Reshaping a minibinder for TsaE

The starting design is a helical minibinder of 69 residues that rests its first three helices against TsaE from Membranihabitans, the ATPase subunit of the tRNA threonylcarbamoyltransferase complex. All structures and outcomes here come from computation, not experiment.

Target sequence: MEWDLDHESEITNILPALMPYINSAKIVLLQGEMGSGKTTFVRYFNDFIQAETATSPTFSIVNEYSYPQGRFYHFDLYRLNSAEELDEIGFEEYLDSNNFCLIEWPELGKDFYPESAILLEFIKTTATTRKLVLNTLQ

Starting binder: QSIRELLFSEESRQSFVRALEEELKDIGSMSDEEKYRILKRAFSYSDDVAEELMEKYPELREVYEEKNQ

The predicted pose of the binder on its target:
């Protein structure tokens, strides 16, 4: 499935179509170049589910949010210095928690993801427009 | 097609390299600690990305060799 985005606010309009896949997968991999809209998507997702920051993060690569039905975790693995850091924070426990995990720069955690994870690709089409591609692994 | 195969395309590799090179535009003003952090991130992606950056940026090769003596 693909969406062309002329403006970031259109993310609100596509989230209803994405939510069945996000609810089923729990683990959402956000792949794309810097400035392609990954972090912006997380902000719109946060607003869509009415989440609030639960606490100050224990680790710099993960932000925790609380919403009426549970929690979600936002990871930005770009700042990861080694795979050992993922073990130190208990990354696998987050992925096994049945909470939403939205993960930017997911390539750096490659050995942890289940086949049930979904991939959202963020593609710059112009300086101001984007394409969002949902990939499922079956 | 596995999640790993989708993640590690040539496009993904180029996107990651471009992100690191955007930071490296300021390499002349970077401390050795800052340069080394960028190298460690490159290694976290793959040895090939780290080697490519060290070939393009002699300053990174120098820091790598200094830290690994």
């Amino acid at each position: 499935m693909e969406w062309d985005l002329d403006h970031e606010s259109e993310i609100t309009n596509i989230l209803p179509a994405l939510m069945p896949y996000i609810n089923s997968a729990k683990i959402v991999l956000l792949q794309g170049e810097m400035g392609s809209g990954k972090t912006t998507f997380v902000r719109y997702f946060n607003d869509f589910i009415q989440a609030e920051t639960a606490t100050s993060p224990t680790f710099s690569i993960v932000n925790e949010y609380s919403y009426p039905q549970g929690r979600f975790y936002h990871f930005d693995l770009y700042r990861l210095n080694s795979a050992e850091e993922l073990d130190e924070i208990g990354f696998e426990e987050y992925l096994d928690s049945n909470n939403f995990c939205l993960i930017e720069w997911p390539e750096l955690g490659k050995d942890f993801y289940p086949e049930s994870a979904i991939l959202l690709e963020f593609i710059k089409t112009t300086a101001t427009t984007r394409k969002l591609v949902l990939n499922t692994l079956q | 097609q596995s999640i790993r195969e989708l993640l590690f395309s040539e496009e993904s590799r180029q996107s990651f390299v471009r992100a690191l090179e955007e930071e490296l535009k300021d390499i002349g003003s970077m401390s050795d600690e800052e340069k080394y952090r960028i190298l460690k991130r490159a290694f976290s992606y793959s040895d090939d990305v780290a080697e490519e950056l060290m070939e393009k940026y002699p300053e990174l090769r120098e820091v790598y060799e200094e830290k690994n003596q």

Helix 1 covers a hydrophobic patch around target L29 and Y113. Helix 2 runs past target E33, W105 and Y78, and helix 3 meets the target loop carrying R79 and N81.

The first candidate changes the binder's E to F at position 23 and K to Q at 40. E23 hydrogen-bonds to target Y78, and K40 leans on target N81. It would seem that the pair leaves predicted affinity lower. No reliable pose emerges, so the cause stays open.

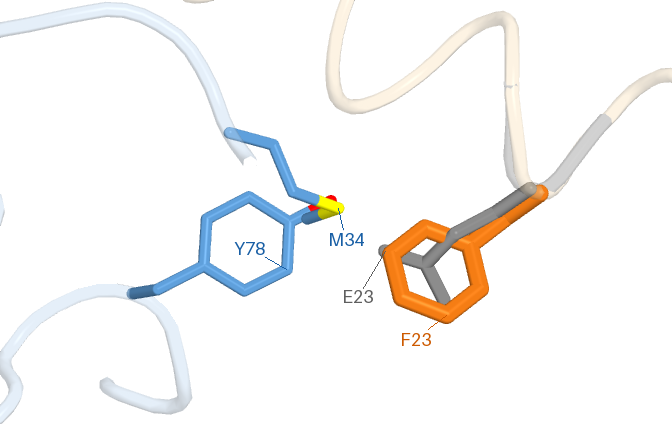
E to F at 23, overlaid on the earlier pose near target M34 and Y78, with the old side chain gray, the new orange and target residues blue. The close-ups each come from a single predicted structure, whose polar contacts are dashed; the text counts only contacts that most of the models share.

Next come L to D at position 6, F to T at 8, S to Y at 12 and F to E at 16. The originals touch, among others, target L119, K110, Q31 and W105, respectively. In the model, this set appears to compromise binding. Its placement is uncertain, but losing three hydrophobic side chains is a plausible cause.

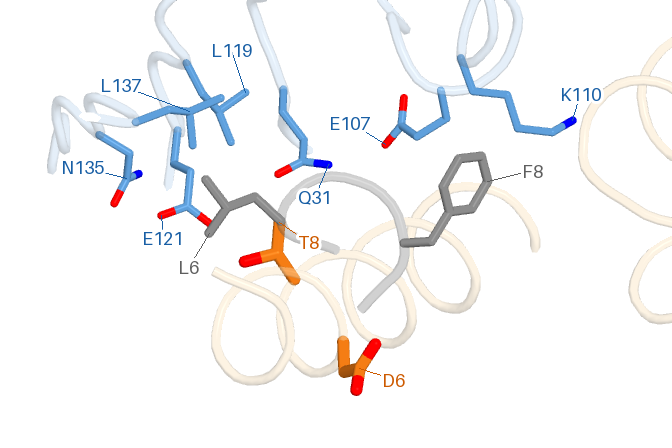
L to D at 6 and F to T at 8, overlaid on the earlier pose near target K110, L119 and L137.

Another candidate changes E to R at position 11 and A to G at 42. E11 sits near the like-charged target E121, while A42 has no lasting contact. This variant is a keeper, predicted to bind far better, and becomes the running best. R11 forms a salt bridge with target E121 and lies against I123, so repulsion has probably become attraction.

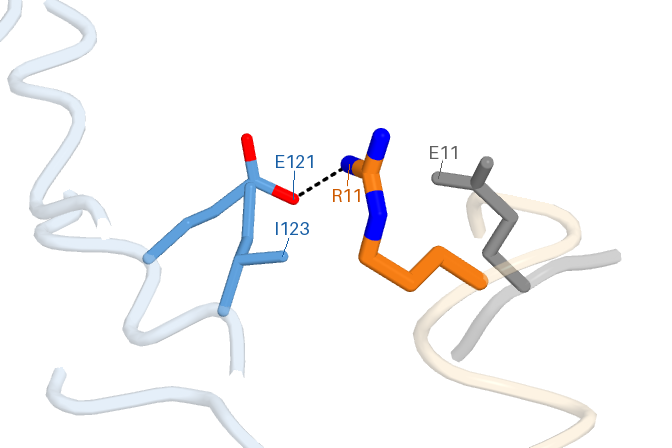
E to R at 11, beside target E121 and I123.

From there, R goes to Q at position 11 and R to K at 18, where the arginines pair with target E121 and E33. The binder bearing both is expected to engage far less tightly than the running best. K18 keeps its salt bridge while Q11 only grazes its neighbors, which points to the lost charge at 11.

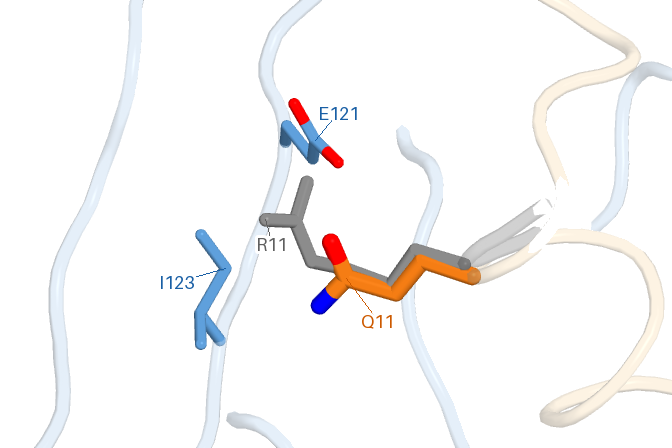
R to Q at 11, beside target E121 and I123.

Now I changes to L at position 3, V to I at 17, R to S at 37 and Y to R at 45. I3 touches target L29 and L137, V17 has no steady partner, R37 brushes target N81, and Y45 rests on target E107. Here's the takeaway: predicted binding improves, and all four carry forward. L3 also reaches target Y113, and R45 hydrogen-bonds to the target backbone at L77, Y78 and L80. Arginine's several donors suit exposed carbonyls, though no change is tested alone.

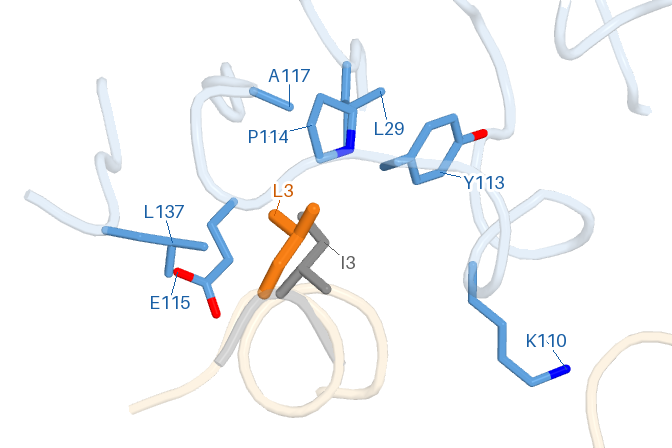
I to L at 3, among target L29, Y113 and L137.

The next pair is S to A at position 44, which touches target N81, and K to E at 67, off the interface. These would seem to leave modelled affinity where it was, so neither is kept. A44 still touches target N81, suggesting the hydroxyl adds little.

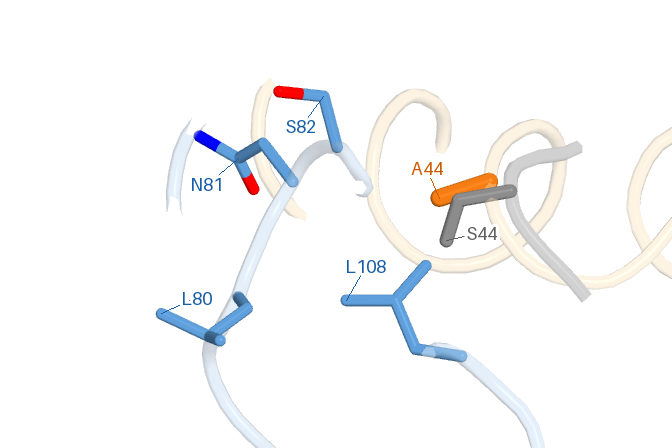
S to A at 44, near target N81 and L108.

One candidate combines S to W at positions 2 and 15, L to W at 6 and R to Q at 41. S2 and L6 skim target L137, S15 meets target E33, and R41 lies along target Y78, R79 and N81. By the calculation, the combination appears to weaken binding. The tryptophans add contacts and Q41 bonds to the loop, but L3 loses target Y113 and L137, and R11 loses target I123. The bulky rings may displace useful neighbors.

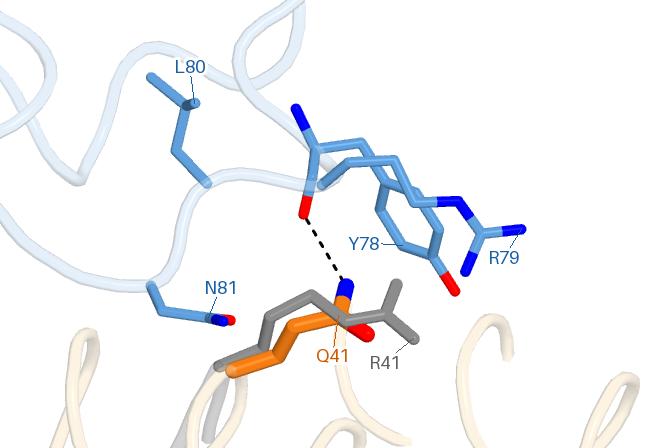
R to Q at 41, along target Y78 to N81.

Then F changes to Y at position 16, against target Y78 and W105, and R to F at 45, against the target loop's backbone. This variant is dropped, predicted to bind worse. Y16 retains only target W105, and F45 shifts to target E107. Phenylalanine cannot replace arginine's hydrogen bonds, though either change could be responsible.

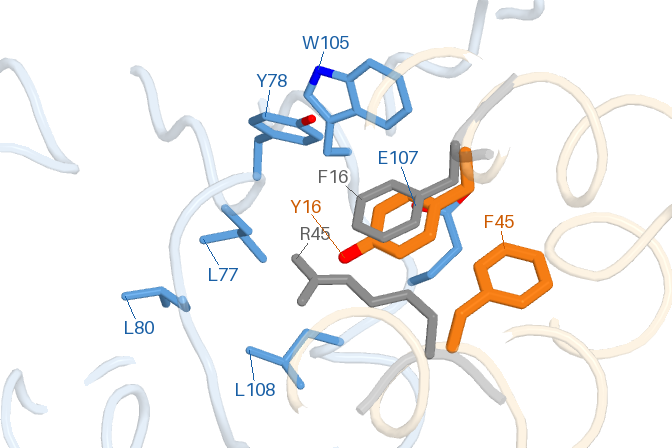
R to F at 45 and F to Y at 16, near target Y78, W105 and E107.

Consider S to D at position 15, beside target E33, with K to M at 67, which has no stable contact. This binder is modelled to engage about as tightly as the running best, which stays. D15 meets target G32 and hydrogen-bonds to the E33 backbone, but the neighboring negative charges may offset that gain.

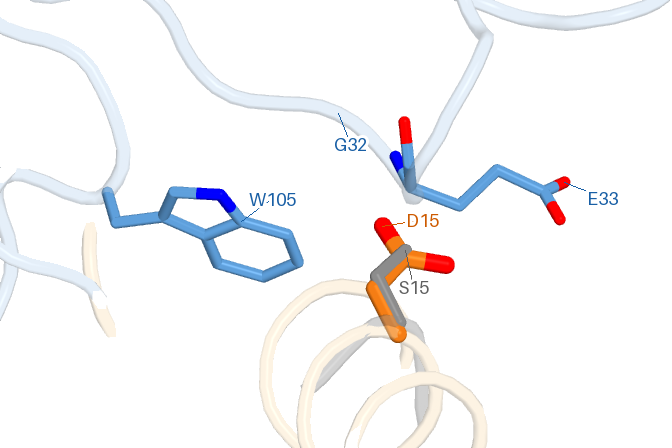
S to D at 15, beside target G32 and E33.

Another set is L to M at position 6, R to P at 11, E to D at 23 and R to H at 41. L6 grazes target L119, R11 pairs with target E121, and E23 and R41 both touch target Y78. The takeaway: predicted binding deteriorates sharply. M6, D23 and H41 all gain contacts, but P11 holds none. Proline removes the salt bridge and may also distort helix 2.

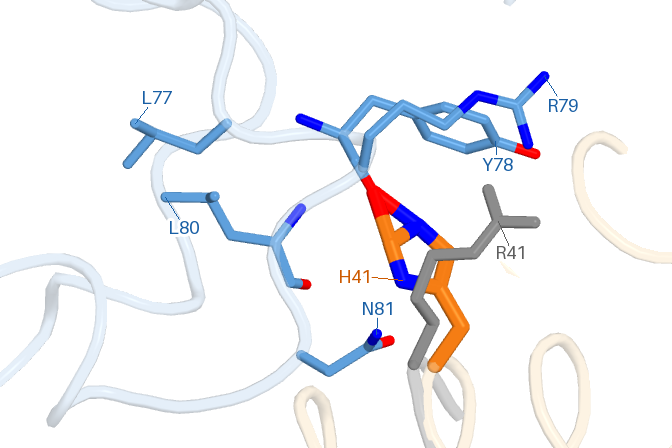
R to H at 41, along target L77 to N81.

S to D at position 15 returns, now with S to G at 44. These serines touch target E33 and N81. It would seem that the pair leaves predicted affinity higher, making this the running best. D15 again bonds to the target E33 backbone, while G44 only brushes target N81 and L108. Since D15 brought no gain in its earlier pairing, glycine or the combination may matter, but the contacts don't show why.

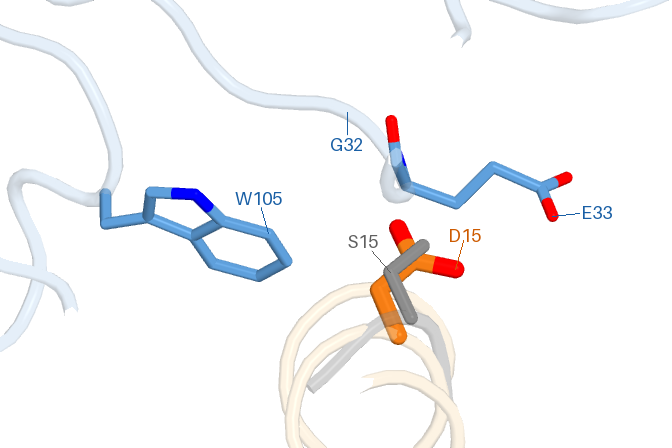
S to D at 15, near target G32, E33 and W105.

Next, S changes to T at position 2, which skims target E115 and L137, and G to A at 42, which lacks a steady partner. Computationally, this appears neutral, and the running best stands. Both positions remain peripheral. Tolerance of alanine at 42 further suggests that R11 drove the earlier jump.

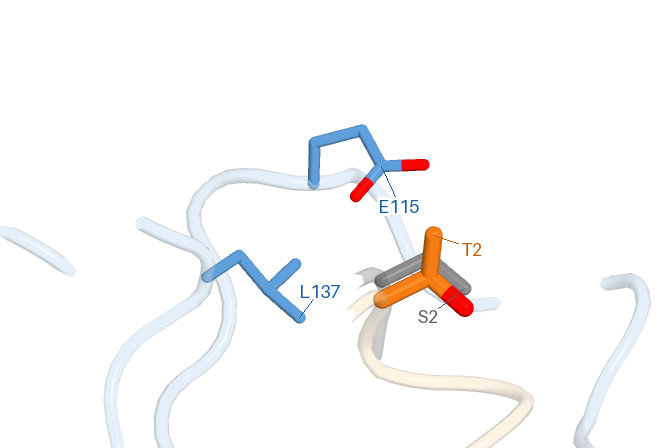
S to T at 2, near target E115 and L137.

The following candidate changes F to I at position 16 and E to D at 23. Both originals touch target Y78, and F16 also meets target W105. This variant shows no predicted gain or loss and is set aside. I16 contacts target W105 and E107, while D23 keeps target Y78 and adds a salt bridge to R79. Gains and losses may balance.

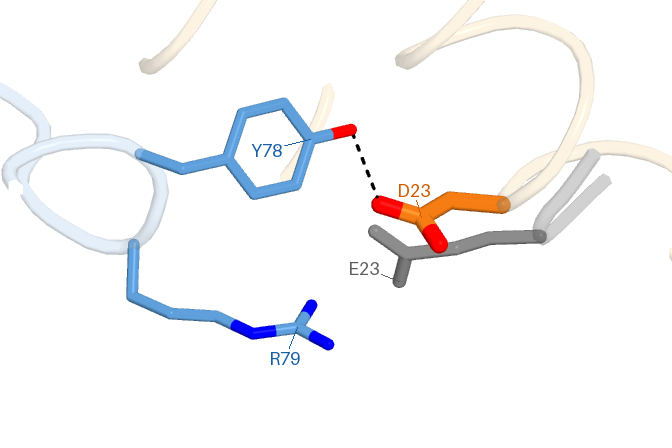
E to D at 23, beside target Y78 and R79.

E to D at position 23 is then paired with S to T at 46. E23 bonds to target Y78, and S46 sits in a loop without lasting target contact. This binder is expected to engage less tightly than the running best. D23 holds target Y78, this time without the salt bridge, and T46 finds no partner. The contacts offer no clear explanation.

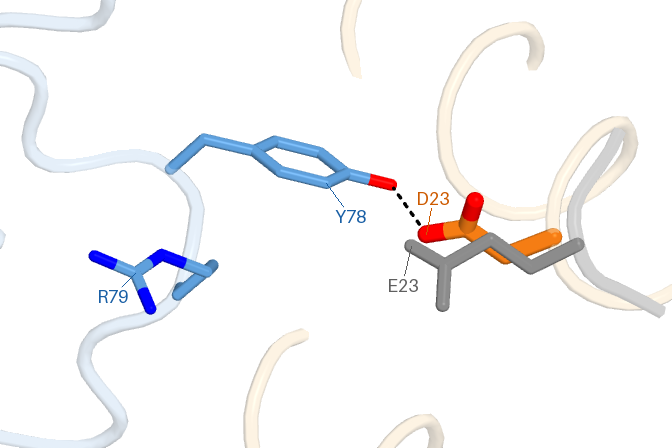
E to D at 23, with target Y78 and R79.

In helix 1, R changes to M at position 4 and L to Y at 6. R4 forms a salt bridge with target D111, and L6 lightly touches target L119 and N135. The takeaway here: computed binding deteriorates. Neither replacement makes steady contact, and the missing charge pair is a likely contributor.

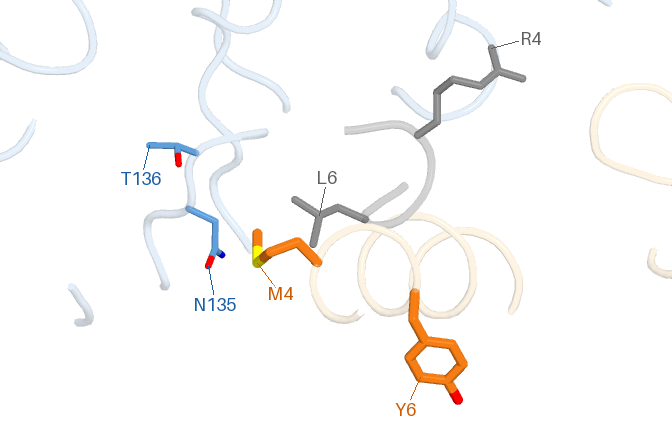
L to Y at 6 and R to M at 4 near target N135 and T136, with the old binder overlaid on the new pose.

Take L to H at position 3 with R to Q at 41. L3 nestles among target L29, Y113 and L137, and R41 follows the target's Y78 loop. The pair would seem to leave predicted affinity lower. Q41 hydrogen-bonds to the loop, but H3 keeps only target L137, and binder L7 loses target L29 and Q31. Polar histidine probably suits this greasy patch poorly, though Q41 may share the blame.

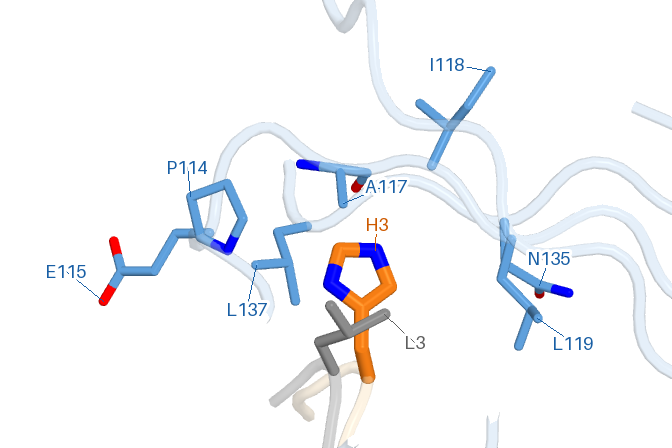
L to H at 3, near target P114, L119 and L137.

The overall best, predicted to bind far better than the start, carries the new residues L3, R11, D15, I17, S37, G42, G44 and R45.

Final binder: QSLRELLFSERSRQDFIRALEEELKDIGSMSDEEKYSILKRGFGRSDDVAEELMEKYPELREVYEEKNQ

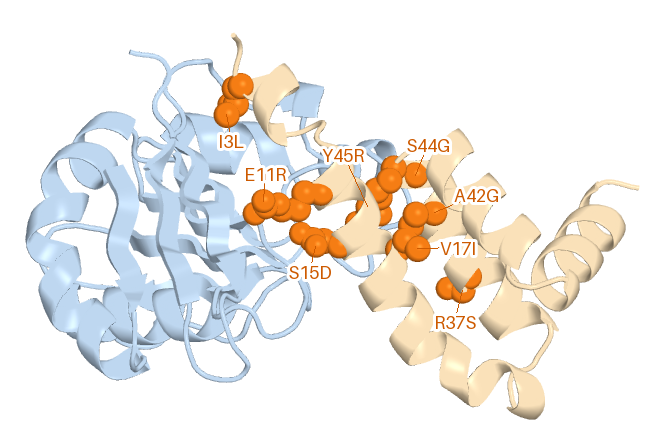
The final complex, with the target pale blue, the binder pale orange and changed side chains as orange spheres.

The predictions favor a binder with hydrophobic side chains at 3 and 7 against target L29 and Y113, and at 16, 19 and 20 around target Y78 and W105, with an acid at 23 bonding to Y78. They favor arginine at 4 for target D111, at 45 for the target loop's backbone, and especially at 11 near target E121 and I123, although only the I123 contact persists in the final model. Aspartate at 15 and glycine at 44 are favored together. They argue against removing those arginines, making the hydrophobic positions polar, or adding several bulky rings at once, even when new contacts appear.